User: Which surface of FAD assembly factor SdhE, from Alphaproteobacteria, does this antibody Fv cover?

Target: MTSEKLSNRARRLIYQASYTGMKETDLLLGHFAKVHLPDLNDNELDDFEALLKVGDPIIYAWVMEKEPVPMHYNTRVFQLIKKFKKI

Starting VH and VL: VH: QVQLVESGGGVVQPGRSLRLSCAASGFTFSSYDMHWVRQAPGKGLEWVAVMAVPFDIIDYVDSVKGRFTISRDNSKNTLYLQMNRLRAEDTAVYYCARYSKYDDSLSGYIYYQGLDVWGQGTTVTVSS VL: DIQMTQSPSSLSASVGDRVTITCRASQGINNKLGWYQQKPGKAPKRLIYAISSLSSGVPSRFSGSGSGTEFTLTISSVQPEDFVTYYCLQYWSLPFTFGGGTKVEIK

Computed backbone of the complex, before any changes:
């Protein structure tokens, strides 16, 4: 994938993460995406996109450790999000 | 009355610059994403750029990247489009538009509803 | 980028006819679909957002439907003022993209 194509994919995902509808989740995921998505490889972008499809209330519960994250979603990207939230 | 008024269009030679303005009134300008959309003579609508409020998200259609710069001045309730190195294919009516939202304070959700308010447009003609 | 294919590019109708305009998205757009009306020399006006929600002040003869990648604007009984141009817009993903437009002409 060219750097321009990756940039276009990252750009789309930053927007989608920022405008899903739940205010607290949109702020967290939007800011994370702006900072981190430009530097993620294609597999990591796949993991982030899959996470967005899960739904804001569920993601929020996992990141805030109110519910355990399933193994399938416990990716490097998810751990980066948890680190980002702690800052 | 929610209102958007564009200005700054004109006739210019290729390679020159123009700066468009969009004056906003009747709403809290600083809390809304703002867009530029253009329409070449006899053609359809083309999205050009966004200035989004969260995280200062800025993006452009590929054909104008590196030449156009969107900006806003919240103290003046004004959106700008700086257009450099203009080309004949940039000839169009340029509209500013507000990205609609409904903030449901009870649910904690914001519902986004597309581009609801448009200005009247300002015409840019790029010809030798 | 998400492509919006709008059809037909033009159609002819008589006052009172039912008019149907379609847009097809190249991928799913999560219900972020709007319909716009544009009269000659004027800015576009939003008719419908979120596939089927009617904007304030828009006559009830306009309706929207569809899901996934296929969307339809219907005018149940076209009126003289409706013989203008219509565009769909996807606002799910940047860049936002419009359909190519449909000009509704009087027969």
């Amino acid at each position: 994938m060219t750097s321009e194509k990756l940039s276009n994919r990252a750009r789309r995902l930053i927007y989608q993460a920022s405008y899903t509808g739940m205010k607290e989740t949109d702020l967290l995921l939007g800011h994370f995406a702006k900072v981190h998505l430009p530097d993620l490889n294609d597999n990591e972008l796949d993991d982030f996109e899959a996470l967005l499809k899960v739904g804001d209330p569920i993601i929020y519960a996992w990141v805030m450790e109110k519910e355990p994250v399933p193994m399938h979603y416990n990716t490097r990207v998810f751990q980066l999000i948890k680190k980002f939230k702690k800052i | 009355q929610v209102q958007l008024v564009e200005s700054g269009g004109g006739v210019v030679q290729p390679g020159r610059s123009l700066r468009l303005s969009c004056a906003a009134s009747g709403f809290t300008f600083s809390s809304y994403d703002m867009h530029w959309v253009r329409q070449a003579p006899g053609k359809g609508l083309e999205w050009v750029a966004v200035m989004a409020v969260p995280f200062d998200i800025i993006d452009y259609v590929d054909s104008v990247k590196g030449r156009f710069t969107i900006s806003r001045d919240n103290s003046k309730n004004t959106l700008y489009l700086q257009m450099n190195r203009l080309r004949a294919e940039d000839t169009a009516v340029y509209y500013c538009a507000r990205y609609s939202k409904y903030d449901d304070s009870l649910s904690g959700y914001i519902y986004y509803q597309g581009l609801d308010v448009w200005g009247q447009g300002t015409t840019v003609t790029v010809s030798s | 980028d998400i492509q919006m294919t709008q059809s037909p590019s033009s159609l002819s109708a008589s006052v009172g006819d039912r008019v149907t305009i379609t847009c097809r998205a190249s991928q799913g757009i999560n219900n972020k679909l709007g319909w716009y009306q544009q009269k000659p020399g004027k800015a576009p006006k939003r008719l419908i957002y979120a596939i089927s929600s009617l904007s304030s002040g828009v006559p009830s003869r306009f309706s929207g439907s569809g899901s996934g990648t296929e969307f339809t604007l219907t005018i149940s009984s076209v009126q003289p003022e409706d013989f203008v141009t219509y565009y769909c817009l996807q606002y799910w993903s940047l860049p936002f993209t419009f359909g190519g437009g449909t000009k509704v002409e009087i027969k």

Advisor: It covers a helix bearing Arg11, Arg12 and Tyr15, the loop from Tyr19 to Met22, and a helical stretch from Lys23 to Lys34. Every structure and binding verdict here comes from computation, not experiment. Numbering is sequential along each chain, and residues without a VH or VL label are the target's.

User: In which direction does VH G108T, in CDR-H3, push predicted binding?

Advisor: Upward. Like glycine, threonine makes a backbone-to-backbone hydrogen bond with Lys23, but the backbones of VH Asp104 and VH Ser107 now bond to that lysine too. Replacing flexible glycine may steady the loop around it. This becomes the current lead.

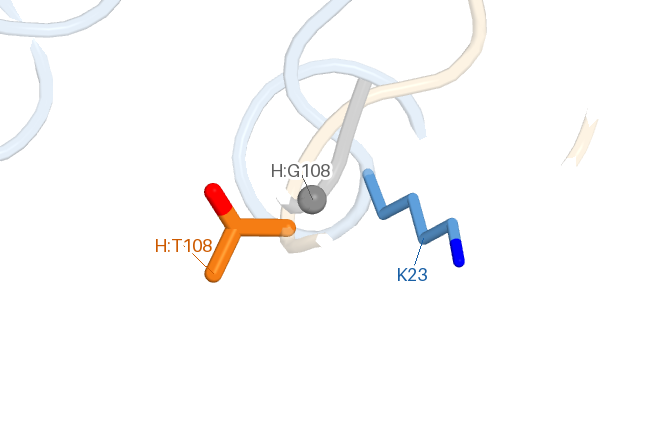
VH G108T beside Lys23, with the old side chain gray, the new one orange and target residues blue. Throughout, dashed lines are the polar contacts of just the one model drawn; a bond that most other predictions lack is treated as absent in the text.

User: Is VH Y109W, next door, a favourable change?

Advisor: It is predicted to be neutral, so the current lead stays. Tyrosine rests against Met22, while tryptophan also reaches Gly21 and Pro57. However, VH Asp59 and VH Tyr60 lose their contacts with Arg12, which may offset the gain.

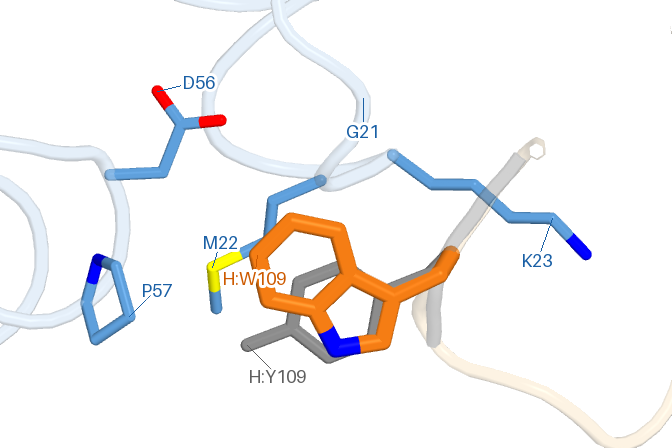
VH Y109W with Gly21, Met22 and Pro57.

User: Would VL F96Y, in CDR-L3, make a stronger or weaker binder?

Advisor: Stronger, by prediction. The ring still lies against Tyr15, and its new hydroxyl adds a hydrogen bond to that residue, a likely source of the gain. Elsewhere, VH Pro54 meets Ser18, VH Phe55 meets Ile14, and VH Tyr112 bonds to Asp26. The current lead now carries both VH G108T and VL F96Y.

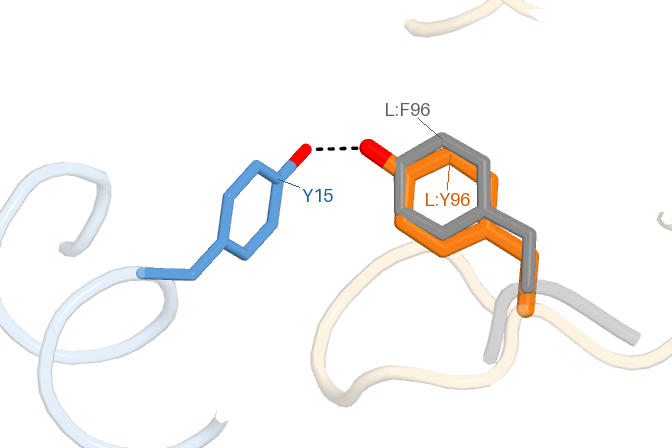
VL F96Y with Tyr15.

User: Evaluate the effect of VH Y109W on affinity in this background.

Advisor: There is no discernible predicted effect. Tryptophan extends the Met22 contact to Gly21, Asp56 and Pro57, yet covering more surface brings no evident benefit. Tyrosine stays.

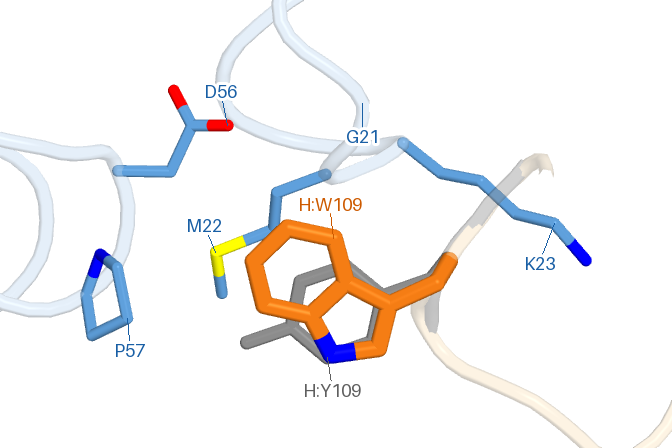
VH Y109W with Gly21, Met22, Asp56 and Pro57.

User: Which way does VL L94D, in CDR-L3, move binding?

Advisor: Sharply downward in the prediction, and the mutation is dropped. Leucine nestles against Arg12 and Tyr15, whereas the aspartate variant cannot be placed reliably. An acid near arginine looks attractive, but this spot probably needs nonpolar bulk.

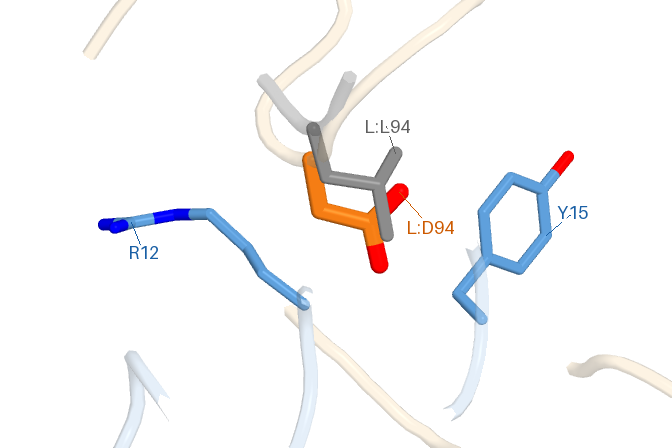
VL L94D with Arg12 and Tyr15.

User: Does VH I57T, in CDR-H2, favour binding?

Advisor: No, it is predicted to be highly unfavourable and is not kept. Isoleucine spans Arg11, Ile14 and Tyr15, and with threonine no trustworthy complex emerges. Threonine keeps the branched shape but is presumably too short and polar for this patch.

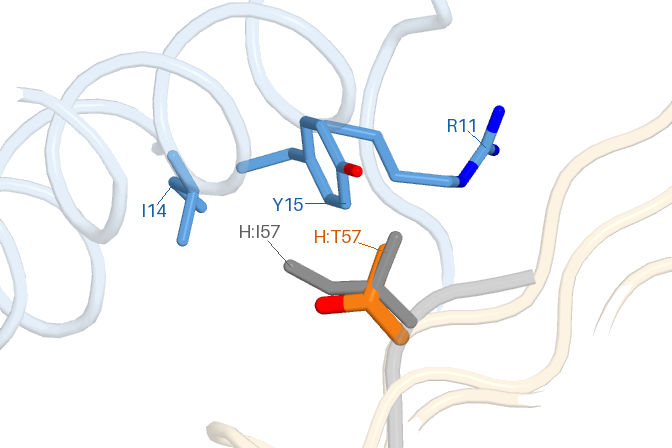
VH I57T with Arg11, Ile14 and Tyr15.

User: Is the binder stronger or weaker with VL W92L, in CDR-L3?

Advisor: Weaker, as modelled, so tryptophan stays. Its broad ring covers Gln16 and Thr20, while leucine reaches only Gln16. VH Asp33 also loses its packing against Tyr19. The smaller side chain seems to leave this area underfilled.

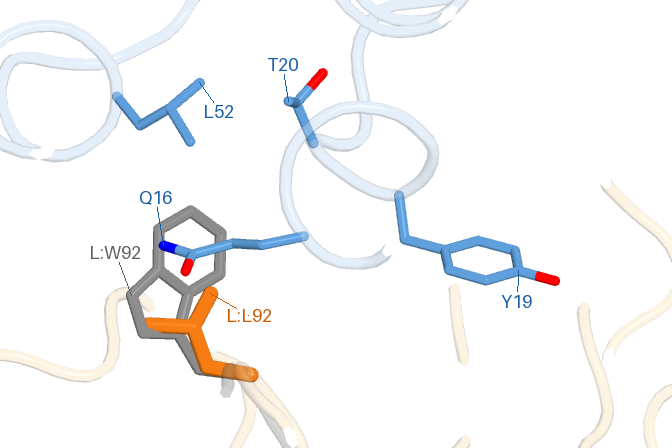
VL W92L with Gln16, Tyr19, Thr20 and Leu52.

User: What does VH D59W, in CDR-H2, do to affinity?

Advisor: Predicted affinity decreases, and aspartate remains. Tryptophan touches Asn8, Arg11 and Arg12 but gives up the salt bridge to Arg12. VH Tyr60 loses its bond to Arg12, VH Ile57 leaves Arg11, and VL Leu94 trades packing for a backbone bond to Arg12. Charge pairing appears to suit these arginines better than bulk.

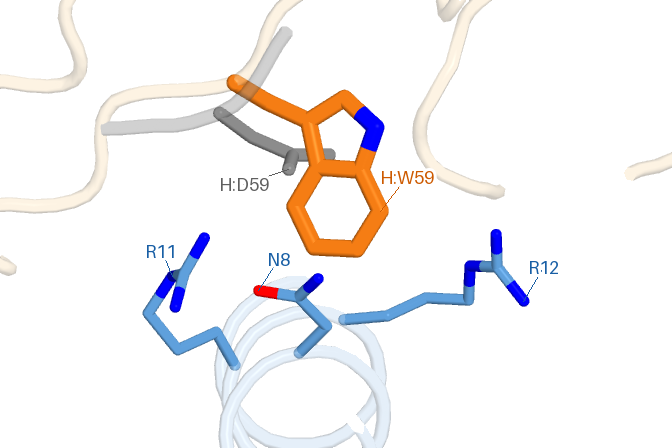
VH D59W with Asn8, Arg11 and Arg12.

User: Where does VH Y112K, in CDR-H3, take binding?

Advisor: Far downward, by prediction, leaving the current lead unchanged. Tyrosine lies against Tyr19 and Gly21 and hydrogen-bonds to Asp26. Lysine could in principle pair with that acid, but its placement is too uncertain to read contacts from. The flat ring probably matters more.

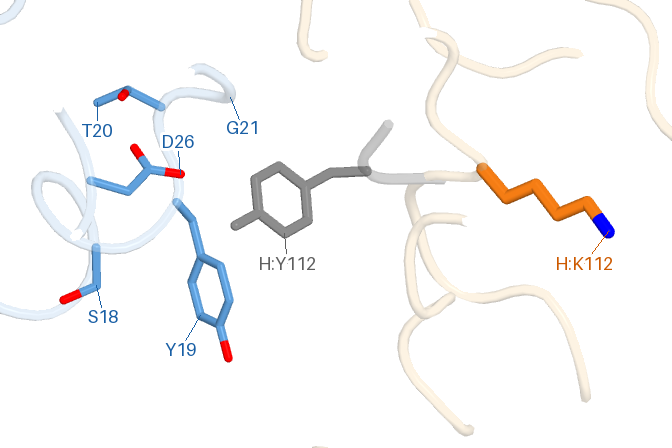
VH Y112K laid onto the earlier design's pose, with Tyr19, Gly21 and Asp26.

User: Would VH Y109T count as favourable?

Advisor: No, it is computed to be unfavourable and is discarded. Threonine loses the tyrosine's contact with Met22 and only grazes Gly21 and Lys23, suggesting that a hydroxyl without a ring is not enough.

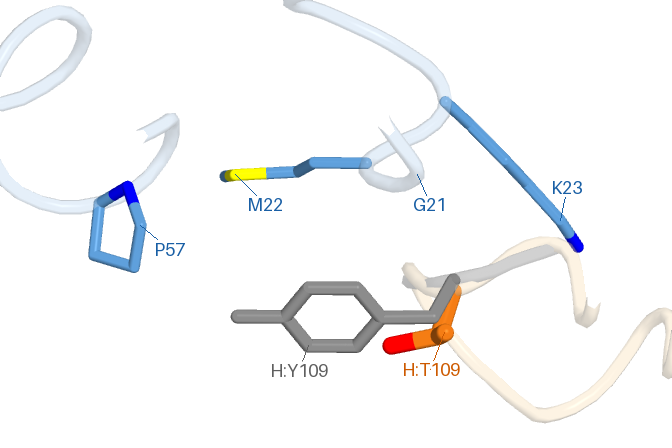
VH Y109T with Gly21, Met22 and Lys23.

User: And does VH Y109F give a stronger or weaker binder?

Advisor: A weaker one in the prediction, so it is also set aside. Phenylalanine touches Met22 just as tyrosine does, so the contacts don't explain the drop. Since tryptophan is tolerated, the position may prefer a large ring bearing a polar group.

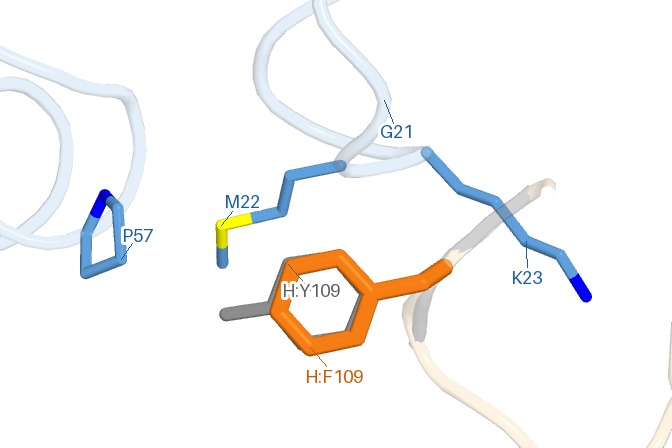
VH Y109F with Gly21, Met22 and Pro57.

User: Assess the effect of VL P95K, in CDR-L3, on affinity.

Advisor: Predicted affinity falls steeply, and proline stays. It sits against Arg12, while the lysine variant finds no dependable binding arrangement. Losing proline may loosen the loop, and a positive charge could be repelled by the arginine.

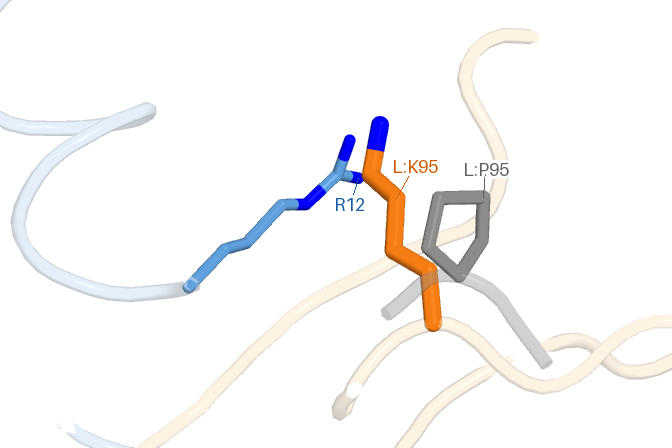
VL P95K laid onto the earlier design's pose, with Arg12.

User: In which direction does VH I110Q, in CDR-H3, shift binding?

Advisor: Downward, as computed, so it is not adopted. Both residues bond backbone to backbone with Gly21 and lean on Lys23, leaving the cause unclear. Isoleucine may better suit the nonpolar stem of that lysine.

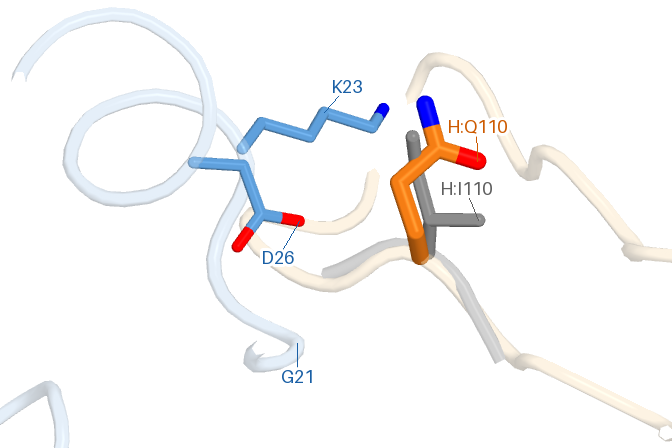
VH I110Q with Gly21, Lys23 and Asp26.

User: Is VH P54V, in CDR-H2, favourable for binding?

Advisor: Yes, it is predicted to be favourable. Valine keeps proline's contacts with Ser18 and Tyr19. Elsewhere, VH Tyr109 gains Gly21 and VH Tyr112 loses its bond to Asp26. These shifts don't clearly explain the gain, though valine may let the loop settle more comfortably. It joins VH G108T and VL F96Y in the current lead.

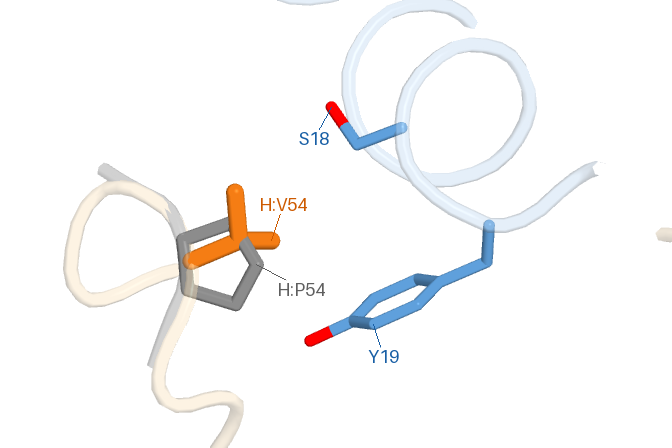
VH P54V with Ser18 and Tyr19.

User: Would you call the binder stronger or weaker after VH I57Q?

Advisor: Much weaker, by prediction, so isoleucine remains. Glutamine still touches Tyr15 and bonds to its backbone, but loses Arg11 and Ile14. VH Val54 also leaves Ser18 while gaining a backbone bond to Tyr19. Together with the threonine round, this suggests that polar groups cannot replace hydrophobic packing here.

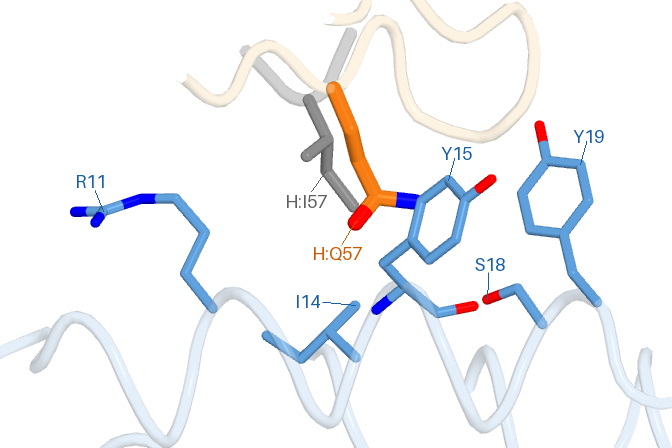
VH I57Q with Arg11, Ile14 and Tyr15.

User: How does VH S107R, in CDR-H3, affect affinity?

Advisor: Modelled affinity decreases, and serine is retained. Its backbone bonds to Lys23, whereas arginine merely brushes that residue. A long, positive side chain plausibly disturbs the loop's fit around the lysine.

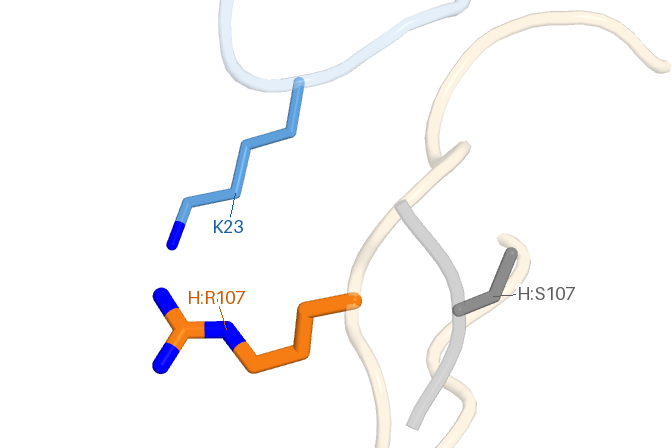
VH S107R with Lys23.

User: Which way does VH D33S, in CDR-H1, push binding?

Advisor: Downward in the prediction, so aspartate stays. Serine keeps a hydrogen bond to Tyr19 but no longer packs against it. VH Ala52 gains contact with Tyr19, and the VH Val53 and VH Val54 backbones bond to it, apparently without compensating. Aspartate's size and charge may make it the better partner.

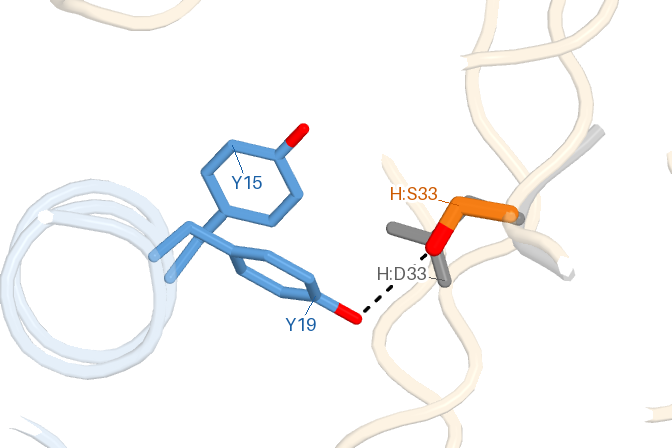
VH D33S with Tyr15 and Tyr19.

User: Which design comes out best overall?

Advisor: The one carrying VH G108T, VH P54V and VL F96Y. It is predicted to bind far better than the start, with a confidently modelled interface.

Its sequences: VH: QVQLVESGGGVVQPGRSLRLSCAASGFTFSSYDMHWVRQAPGKGLEWVAVMAVVFDIIDYVDSVKGRFTISRDNSKNTLYLQMNRLRAEDTAVYYCARYSKYDDSLSTYIYYQGLDVWGQGTTVTVSS VL: DIQMTQSPSSLSASVGDRVTITCRASQGINNKLGWYQQKPGKAPKRLIYAISSLSSGVPSRFSGSGSGTEFTLTISSVQPEDFVTYYCLQYWSLPYTFGGGTKVEIK

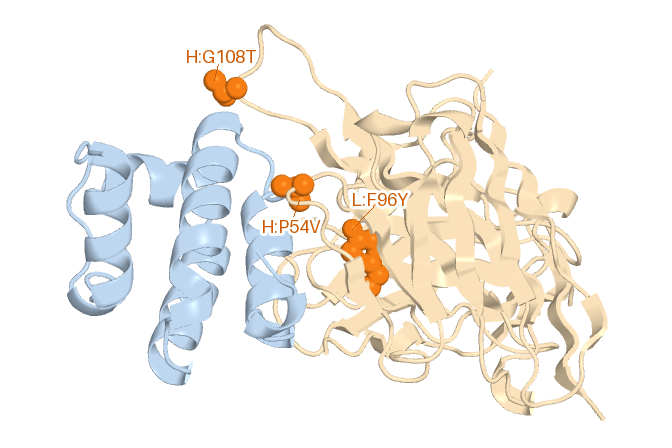
The whole final complex, with the target pale blue, the binder pale orange and side chains that differ from the start as orange spheres.

User: What does this target want from a binder?

Advisor: On the first helix, the predictions favour nonpolar packing from VH Ile57, VL Leu94 and VL Pro95, an acid at VH 59 for Arg11 and Arg12, and tyrosine at VL 96 to both touch and hydrogen-bond Tyr15.

Around Tyr19, they favour VH Asp33, VH Val54 and the ring of VH Tyr112, with VL Trp92 covering Gln16 and Thr20. From Gly21 to Lys23, they favour backbone bonds from CDR-H3, with serine at VH 107, threonine at VH 108, tyrosine or tryptophan at VH 109, and isoleucine at VH 110.

They argue against polar or charged replacements at the hydrophobic contacts, shrinking the large aromatics, and placing positive charge beside Arg12 or Lys23. Extra contacts alone do not guarantee better predicted binding.